# Tuning a minibinder against the IS200 transposase

The surface this binder covers on the IS200 transposase of *Salmonella typhi* has three parts: a sheet bearing aromatic, aliphatic and acidic side chains, the loops around it, and a neighbouring helix. The 89-residue helical minibinder lays its second helix against the sheet and its third against the target helix, while both ends of its chain reach the loops.

Target sequence: MGDEKSLAHTRWNCKYHIVFAPKYRRQAFYGEKRRAVGSILRKLCEWKNVRILEAECCADHIHMLLEIPPKMSVSSFMGYLKGKSSLMLYEQFGDLKFKYRNREFWCRGYYVDTVGKNTAKIQDYIKHQLEEDKMGEQLSIPYPGSPFTGRK

Starting binder: MLDYMLDNAEKIAKTDKVSAFHYLMFIASELFMVLKDEKYKKELRNLMVAFHEKRDNLTLKDFKNFIKQLRRIAKEANVYDDFEKRMMQ

Modelled complex:
């Protein structure tokens, strides 16, 4: 059953481009810290059955292409990923605690875009929702199908 | 901080436009959050919508222009320091 139309509730082909970044200082992505970040993010994705299709740990940001199970929202997964990875990094690298206070290794916000469909929702979100305080912490459209204007 | 990130985004655009696009949208959204003047918020929102609408057909010239506009807005609104503080918090 490869047809999108017949598998709406059980599809695992929802793919997201996600960008997030550490707070100030590119030092986090050099040497053993860079390797540790990659290893930690892979483990955390595996533990939640999130499939990494592509990932790049650039000097100042992470770009991932992920498949996230339909039952889990992008915002819920990103909170888990950023929170747990911060703790695991601080356990491995004590000097990060002095630079990134209170387990806040990552910048508050992240950017997410869907692959293919629902592009109009993201543009609409940019036009109408970017002004709200909660939008400043993330730029995303919840999946699967959760309305952010009450339409569903 | 902003100029460094924008320079990096431009480098990425030469070899991986999809990655550069998503990174620039992240940068733009973070810049939006530090703007205080409604004039600049409206300009940036409009730029982001247009950039997103053209995303599958962006040229390197489009990337360079978007980056130029982000720098202009940040300079005119005098929010370089505010942007750095946001990226530190």
């Amino acid at each position: 059953m490869g047809d999108e139309k017949s598998l709406a509730h059980t599809r695992w082909n929802c793919k997201y481009h996600i960008v997030f970044a550490p707070k100030y200082r590119r030092q986090a992505f050099y040497g053993e810290k860079r390797r540790a970040v990659g290893s930690i993010l892979r483990k955390l994705c595996e533990w939640k059955n999130v499939r990494i299709l592509e990932a790049e740990c650039c000097a100042d940001h992470i770009h991932m292409l992920l498949e996230i199970p339909p039952k889990m929202s992008v915002s819920s997964f990103m909170g888990y990923l950023k929170g747990k990875s911060s703790l695991m990094l601080y356990e491995q690298f004590g000097d990060l605690k002095f630079k990134y206070r209170n387990r806040e290794f990552w910048c508050r916000g992240y950017y997410v875009d869907t692959v293919g469909k629902n592009t109009a929702k993201i543009q609409d979100y940019i036009k109408h929702q970017l002004e709200e305080d909660k939008m400043g912490e993330q730029l995303s459209i919840p999946y699967p199908g959760s309305p952010f204007t009450g339409r569903k | 901080m902003l100029d460094y990130m924008l320079d990096n985004a431009e480098k990425i655009a030469k070899t991986d436009k999809v990655s550069a696009f998503h990174y620039l949208m992240f940068i733009a959204s973070e810049l939006f959050m530090v703007l205080k003047d409604e004039k600049y918020k409206k300009e940036l929102r409009n730029l982001m919508v247009a950039f997103h609408e053209k995303r599958d057909n962006l040229t390197l010239k489009d990337f360079k222009n978007f980056i130029k506009q982000l720098r202009r807005i940040a300079k005119e609104a005098n929010v370089y320091d505010d942007f750095e503080k946001r990226m530190m918090q």

All structures and binding outcomes described here come from a structure prediction model, not from experiment. Each mutant is compared with the template, meaning the best design so far, which at first is the starting binder.

## 1. F32V and R45F

Together, F32V and R45F leave predicted affinity about the same. In binder helix 2, F32 only grazes target L130, whereas valine meets target M135. In helix 3, phenylalanine keeps R45's contact with target I126 and adds L130, M135, L139 and F148. The wider nonpolar patch brings no evident advantage, and the template stays.

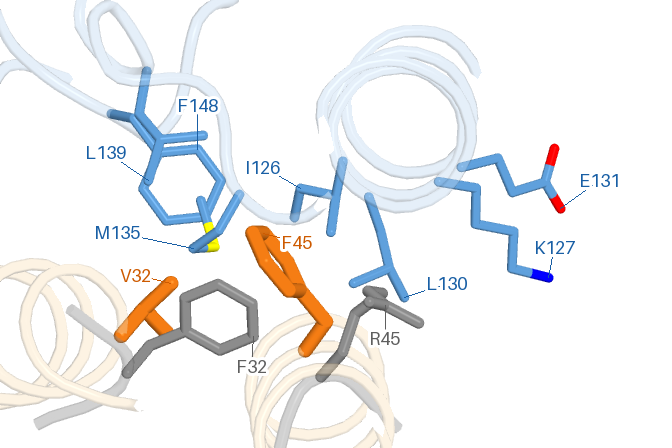
F32V and R45F, with old side chains in gray, new ones in orange, and target residues including I126, L130 and M135 in blue. Throughout, dashed lines are the polar contacts of just the one model drawn; a bond that most other predictions lack is treated as absent in the text.

## 2. M25Y

Predicted affinity falls sharply with M25Y. The template's methionine, in helix 2, rests against target Y111 on the sheet. The mutant cannot be placed reliably, so its contacts are unknown, but a rigid ring may not fit where a flexible chain does. Methionine is retained.

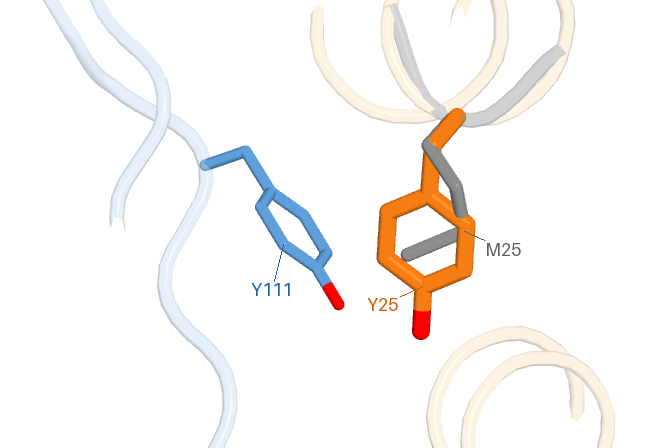
M25Y beside target Y111, with the old binder laid onto the new pose.

## 3. F32N

F32N makes little difference to predicted binding. Asparagine replaces a marginal contact with target L130 by a hydrogen bond to target S146. The binder shifts, and its H52 loses contact with target I122. An aromatic ring seems dispensable at binder position 32, but the mutation is not carried forward.

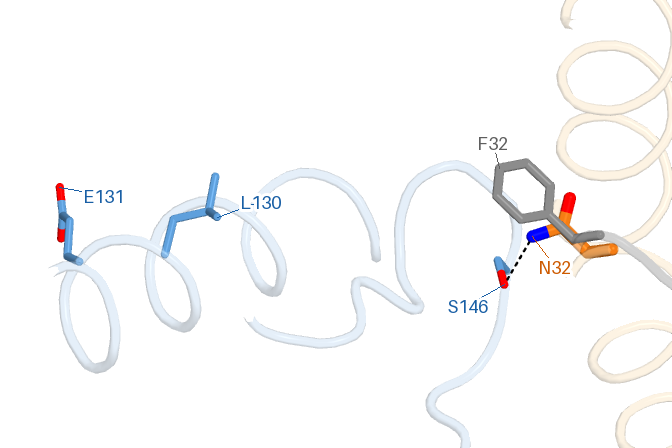
F32N with target L130, E131 and S146.

## 4. S19Y and E38R

The pair S19Y and E38R is predicted to diminish binding. Binder S19, in helix 2, lies at the edge of target H63, while E38 in helix 3 has no stable partner. The mutant's placement is uncertain. Tyrosine might crowd the sheet, though either mutation could be responsible, and both are dropped.

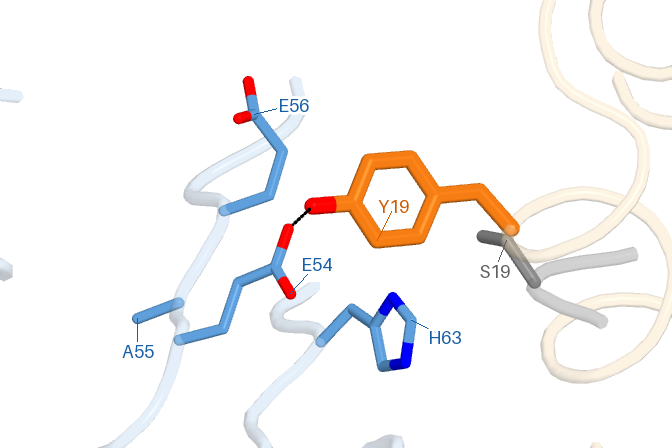
S19Y near target E54, A55, E56 and H63.

## 5. T15R

With T15R, predicted affinity rises. Threonine in binder helix 1 makes no lasting contact, but the longer, positively charged arginine forms a salt bridge with target E56. That glutamate also lies near binder D16, so arginine may offset the repulsion between the two acids. The pose shifts, bringing binder M1 against target R25. This mutant becomes the template.

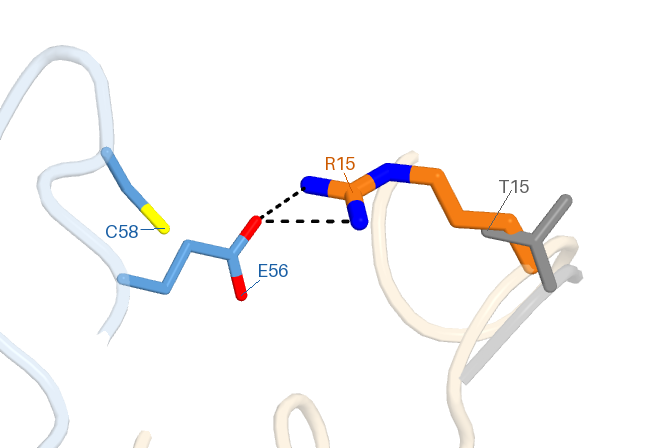
T15R with target E56 and C58.

## 6. S29Q and E30Q

S29Q and E30Q together are predicted to boost binding greatly. In the template's helix 2, S29 has no consistent partner and E30 only brushes target G109. In a shifted pose, Q29 hydrogen bonds to the backbone of target Y110, and Q30 to that of target R108.

Glutamine offers both reach and an amide that can donate or accept hydrogen bonds, which plausibly suits an exposed loop backbone. The share of each mutation is unknown, and both join T15R in the template.

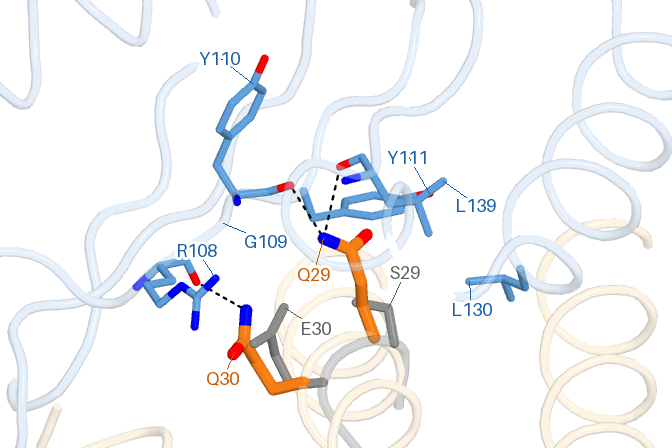
S29Q and E30Q along target R108, G109, Y110 and Y111.

## 7. H52L and R86T

Combining H52L with R86T makes predicted affinity fall steeply. Binder H52, in helix 3, hydrogen bonds to target D113 and Q123 while nestling against I122 and I126. Leucine still touches the target helix but cannot make those bonds. In binder helix 5, T86 removes a positive charge near target R108 and scarcely reaches target K23. The lost histidine bonds are a plausible cause, although the pair does not isolate them. Neither mutation is kept.

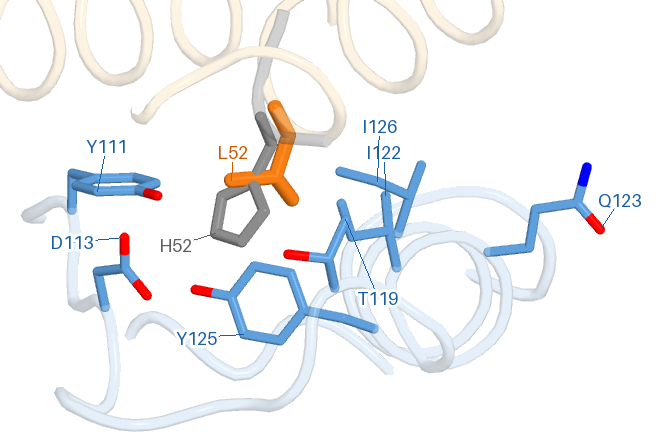
H52L among target D113, I122, Q123, Y125 and I126.

## 8. R55V and Q89M

R55V with Q89M is predicted to diminish binding severely. Both sit in binder loops. R55 hydrogen bonds to the backbone of target G116, whereas the short, nonpolar valine simply leans on target T119. At the binder's C terminus, Q89's backbone hydrogen bond to target K23 gives way to a faint contact. Either polar loss could matter, and the template is unchanged.

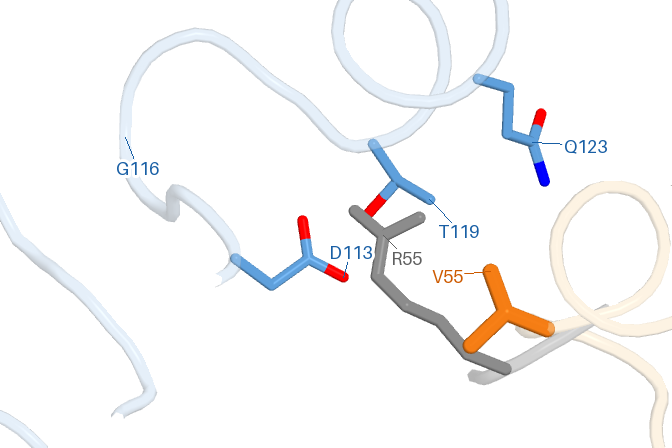
R55V near target D113, G116, T119 and Q123.

## 9. R45F

On its own, R45F leaves predicted affinity essentially level. The arginine in this template lies against target L130, while phenylalanine contacts Q123, I126 and K127 on the same target helix. One set of contacts appears to substitute for another, so R45 stays.

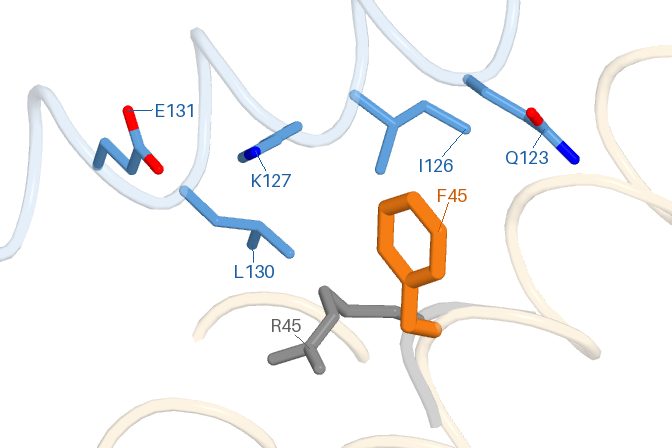
R45F beside target Q123, I126, K127 and L130.

## 10. N8R and Q29V

Predicted affinity falls a long way with N8R and Q29V. In binder helix 1, arginine turns N8's hydrogen bond with target D60 into a salt bridge. Valine gives up Q29's bond to the target Y110 backbone and meets target Y125 and Q129 instead. As the binder shifts, its Y23 and Q30 lose their bonds to target D60 and R108. Disruption of this polar network probably outweighs the new salt bridge, and both mutations are discarded.

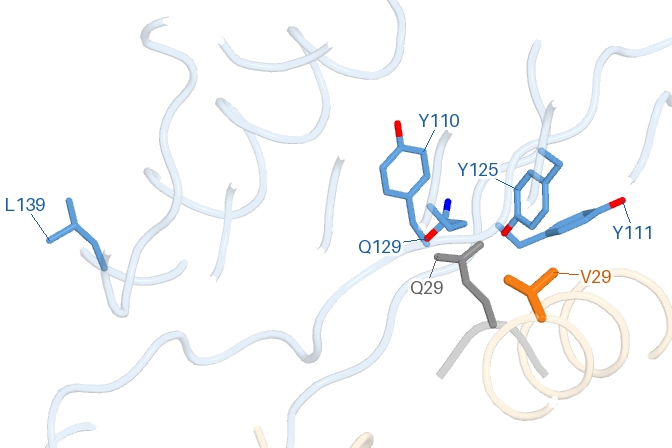
Q29V with target Y110, Y111, Y125 and Q129.

## 11. M87L

M87L has no clear effect on predicted binding. Methionine in binder helix 5 touches target C107 and shares a backbone-to-backbone hydrogen bond with target Y24. Leucine lacks that bond but keeps C107 and adds target R25. A similarly sized nonpolar residue seems adequate here, and the template keeps M87.

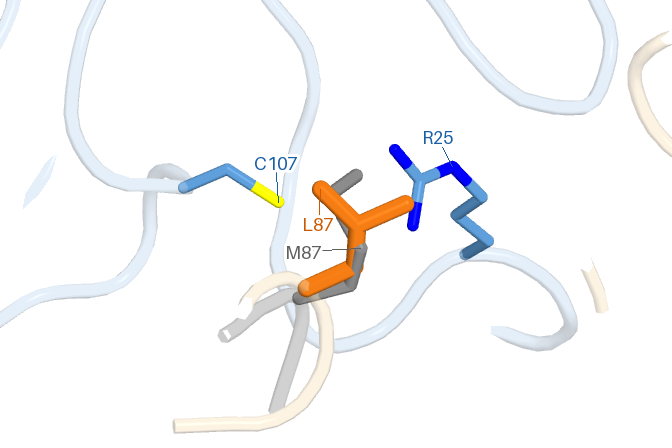
M87L next to target R25 and C107.

## 12. R45L

Predicted affinity holds roughly steady with R45L. Leucine settles against target Q123 and I126 in place of L130. The pose moves, with binder Q29 gaining a hydrogen bond to target Y125 while binder V49 and H52 lose touch with target I126. These changes may cancel out, and the mutation is not adopted.

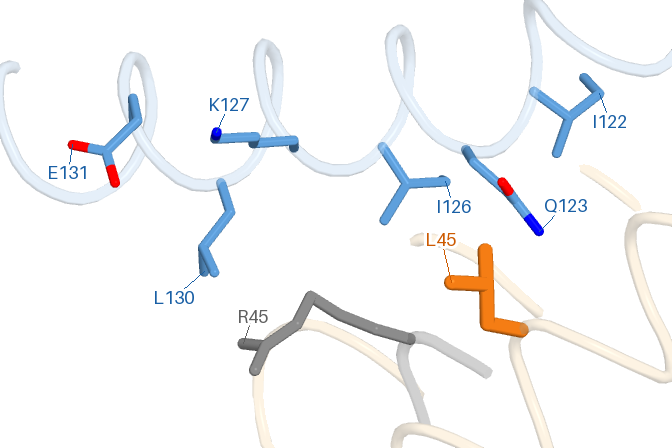
R45L alongside target Q123, I126 and L130.

## 13. V18N

With V18N, predicted affinity probably falls, though the result is uncertain. Valine in binder helix 2 only skims target H17 and H63. Asparagine instead lies against target Y125 and bonds to it through its own backbone. The accompanying shift separates binder H22 from target Y111 and binder H52 from target I122, which may cost more than the new bond supplies. Valine stays.

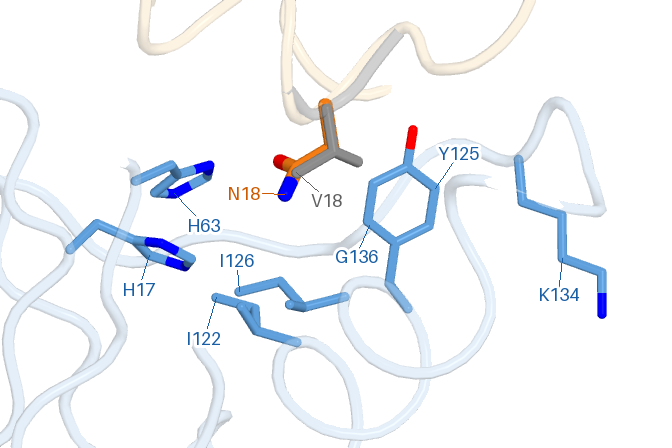
V18N with target H17, H63 and Y125, the old binder laid onto the new pose.

## 14. H52K

H52K is predicted to diminish binding. Lysine forms a salt bridge with target D113 and touches I122 and Y125, but lacks histidine's hydrogen bond to target Q123 and its contact with I126. Binder R55 also loses its bond to target G116. Taken with the mutant containing H52L, this suggests that the site prefers a compact polar ring linking sheet and helix over charge or hydrophobicity alone. H52 remains.

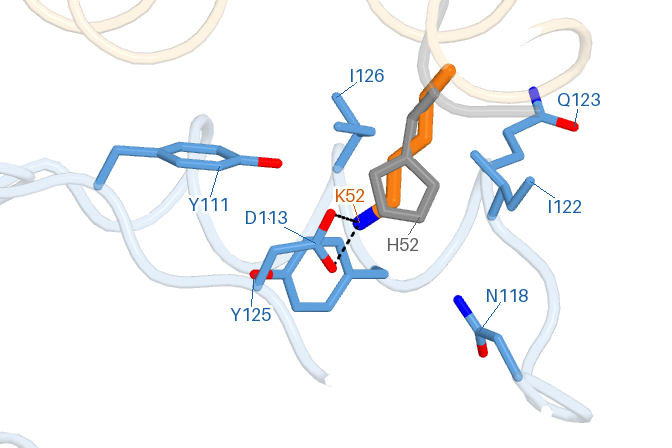
H52K among target D113, I122, Q123 and Y125.

## 15. R45Y

Predicted affinity neither rises nor falls appreciably with R45Y. Tyrosine trades arginine's contact with target L130 for I126 and Y143, and hydrogen bonds to the target Q123 backbone. Arginine, phenylalanine, leucine and tyrosine all fare alike here, perhaps because each offers some nonpolar surface to the target helix. The template is left as it is.

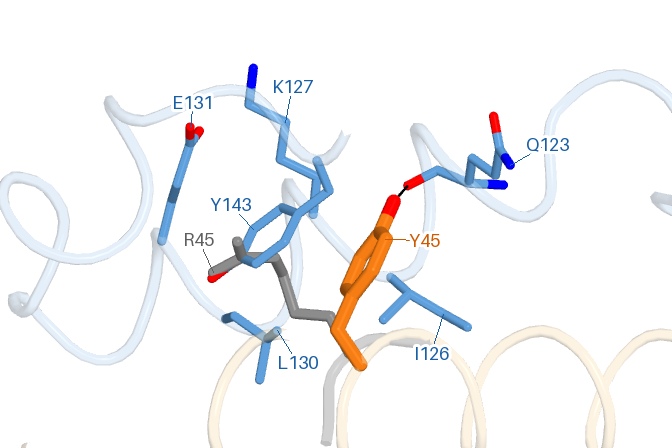
R45Y with target Q123, I126, L130 and Y143.

## 16. F26V

F26V causes a large fall in predicted affinity. Phenylalanine in binder helix 2 sits among target V19, F20, A21, Y110 and Y111, a largely hydrophobic patch. No dependable pose emerges for the mutant. Valine is probably too short to fill this space and is also less suited to a helix, so F26 is retained.

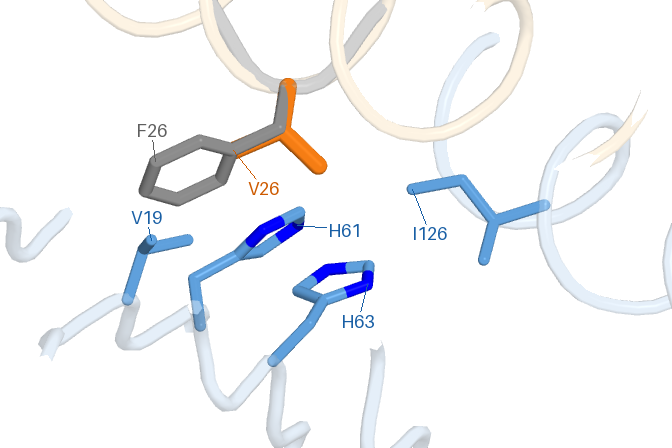
F26V with target V19, H61, H63 and I126, the old binder laid onto the new pose.

## 17. M88W

M88W is predicted to boost binding. At this position in binder helix 5, methionine and tryptophan both lie against target Y24, so the contact partners alone do not explain the gain. The broad indole ring may cover the tyrosine more fully than a thin, flexible chain can. W88 enters the template.

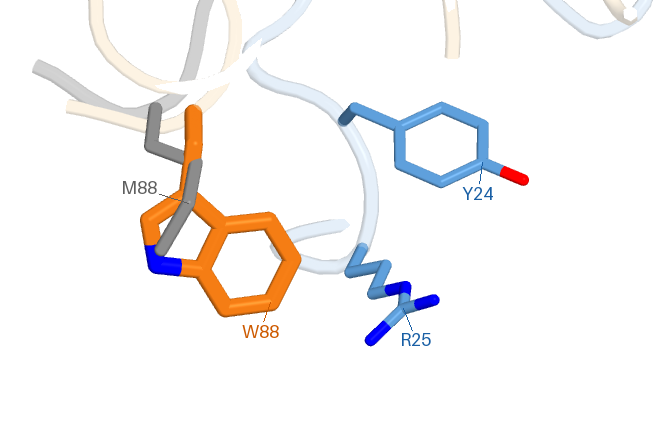
M88W beside target Y24 and R25.

## 18. R55K

R55K leaves predicted binding much as it is. In the current template, this loop arginine forms a salt bridge with target D113 and a hydrogen bond to the target T114 backbone. Lysine reproduces both, suggesting that either long, positive side chain can serve. Arginine is kept.

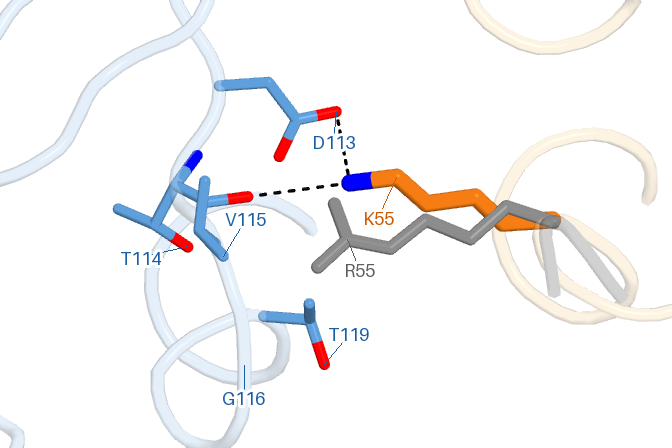
R55K near target D113, T114, V115 and G116.

## 19. I12L

Predicted affinity is about the same with I12L. Isoleucine in binder helix 1 makes only glancing contact with target C58 and H61, and leucine just reaches H61. Elsewhere, binder Y4 gains a hydrogen bond to target R26 while binder W88 loses target Y24. This peripheral swap appears tolerated but is not carried forward.

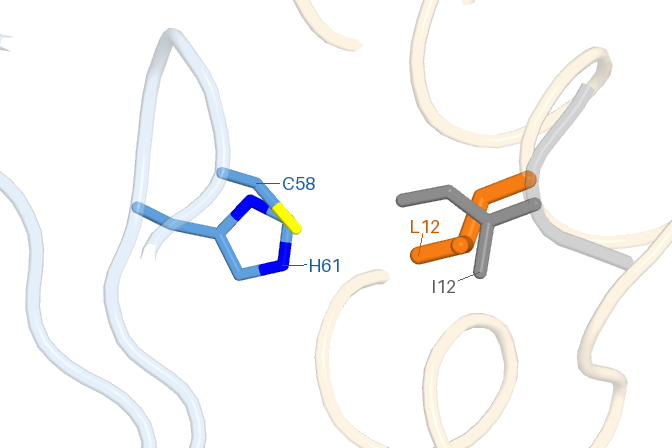
I12L with target C58 and H61.

## The resulting design

The best design overall is mutant 17, which carries T15R, S29Q, E30Q and M88W. Its predicted affinity is far above that of the starting binder, and its interface is modelled with confidence.

Final binder: MLDYMLDNAEKIAKRDKVSAFHYLMFIAQQLFMVLKDEKYKKELRNLMVAFHEKRDNLTLKDFKNFIKQLRRIAKEANVYDDFEKRMWQ

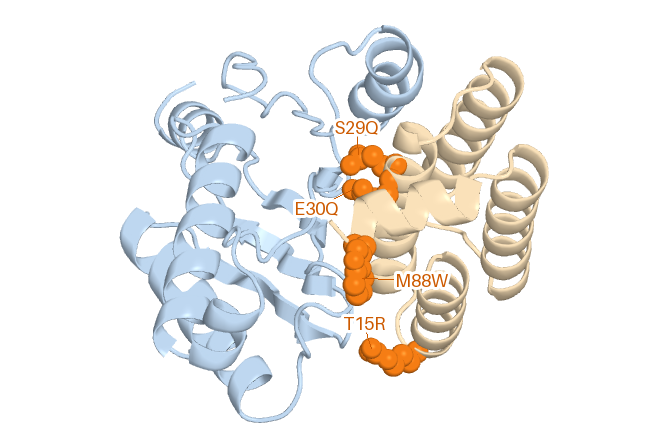
The whole final complex, with the target in pale blue, the binder in pale orange and the side chains changed by T15R, S29Q, E30Q and M88W as orange spheres.

## What this target wants from a binder

The predictions favor a nonpolar centre on binder helix 2, with the ring of F26 in the patch around target V19 and Y110, and flexible M25 against target Y111. On helix 3, they favor histidine at position 52, bonding to both target D113 and Q123.

Around that centre, they favor long polar side chains: arginine at binder position 15 for target E56, arginine or lysine at 55 for target D113, and the glutamine pair at 29 and 30 for the target backbone at Y110 and R108. At binder position 88, tryptophan is preferred over methionine against target Y24. Binder positions 12, 32, 45 and 87 accept the substitutions tried without a predicted gain, a reminder that extra contacts need not improve a design.

The clearest things to avoid in the binder are shrinking F26 to valine, putting tyrosine at 25 and replacing H52 with lysine, with asparagine at 18 a less certain liability. Tyrosine at 19, leucine at 52 and valine at 29 or 55 also warrant caution, although each lowers predicted affinity in a mutant that carries a second mutation.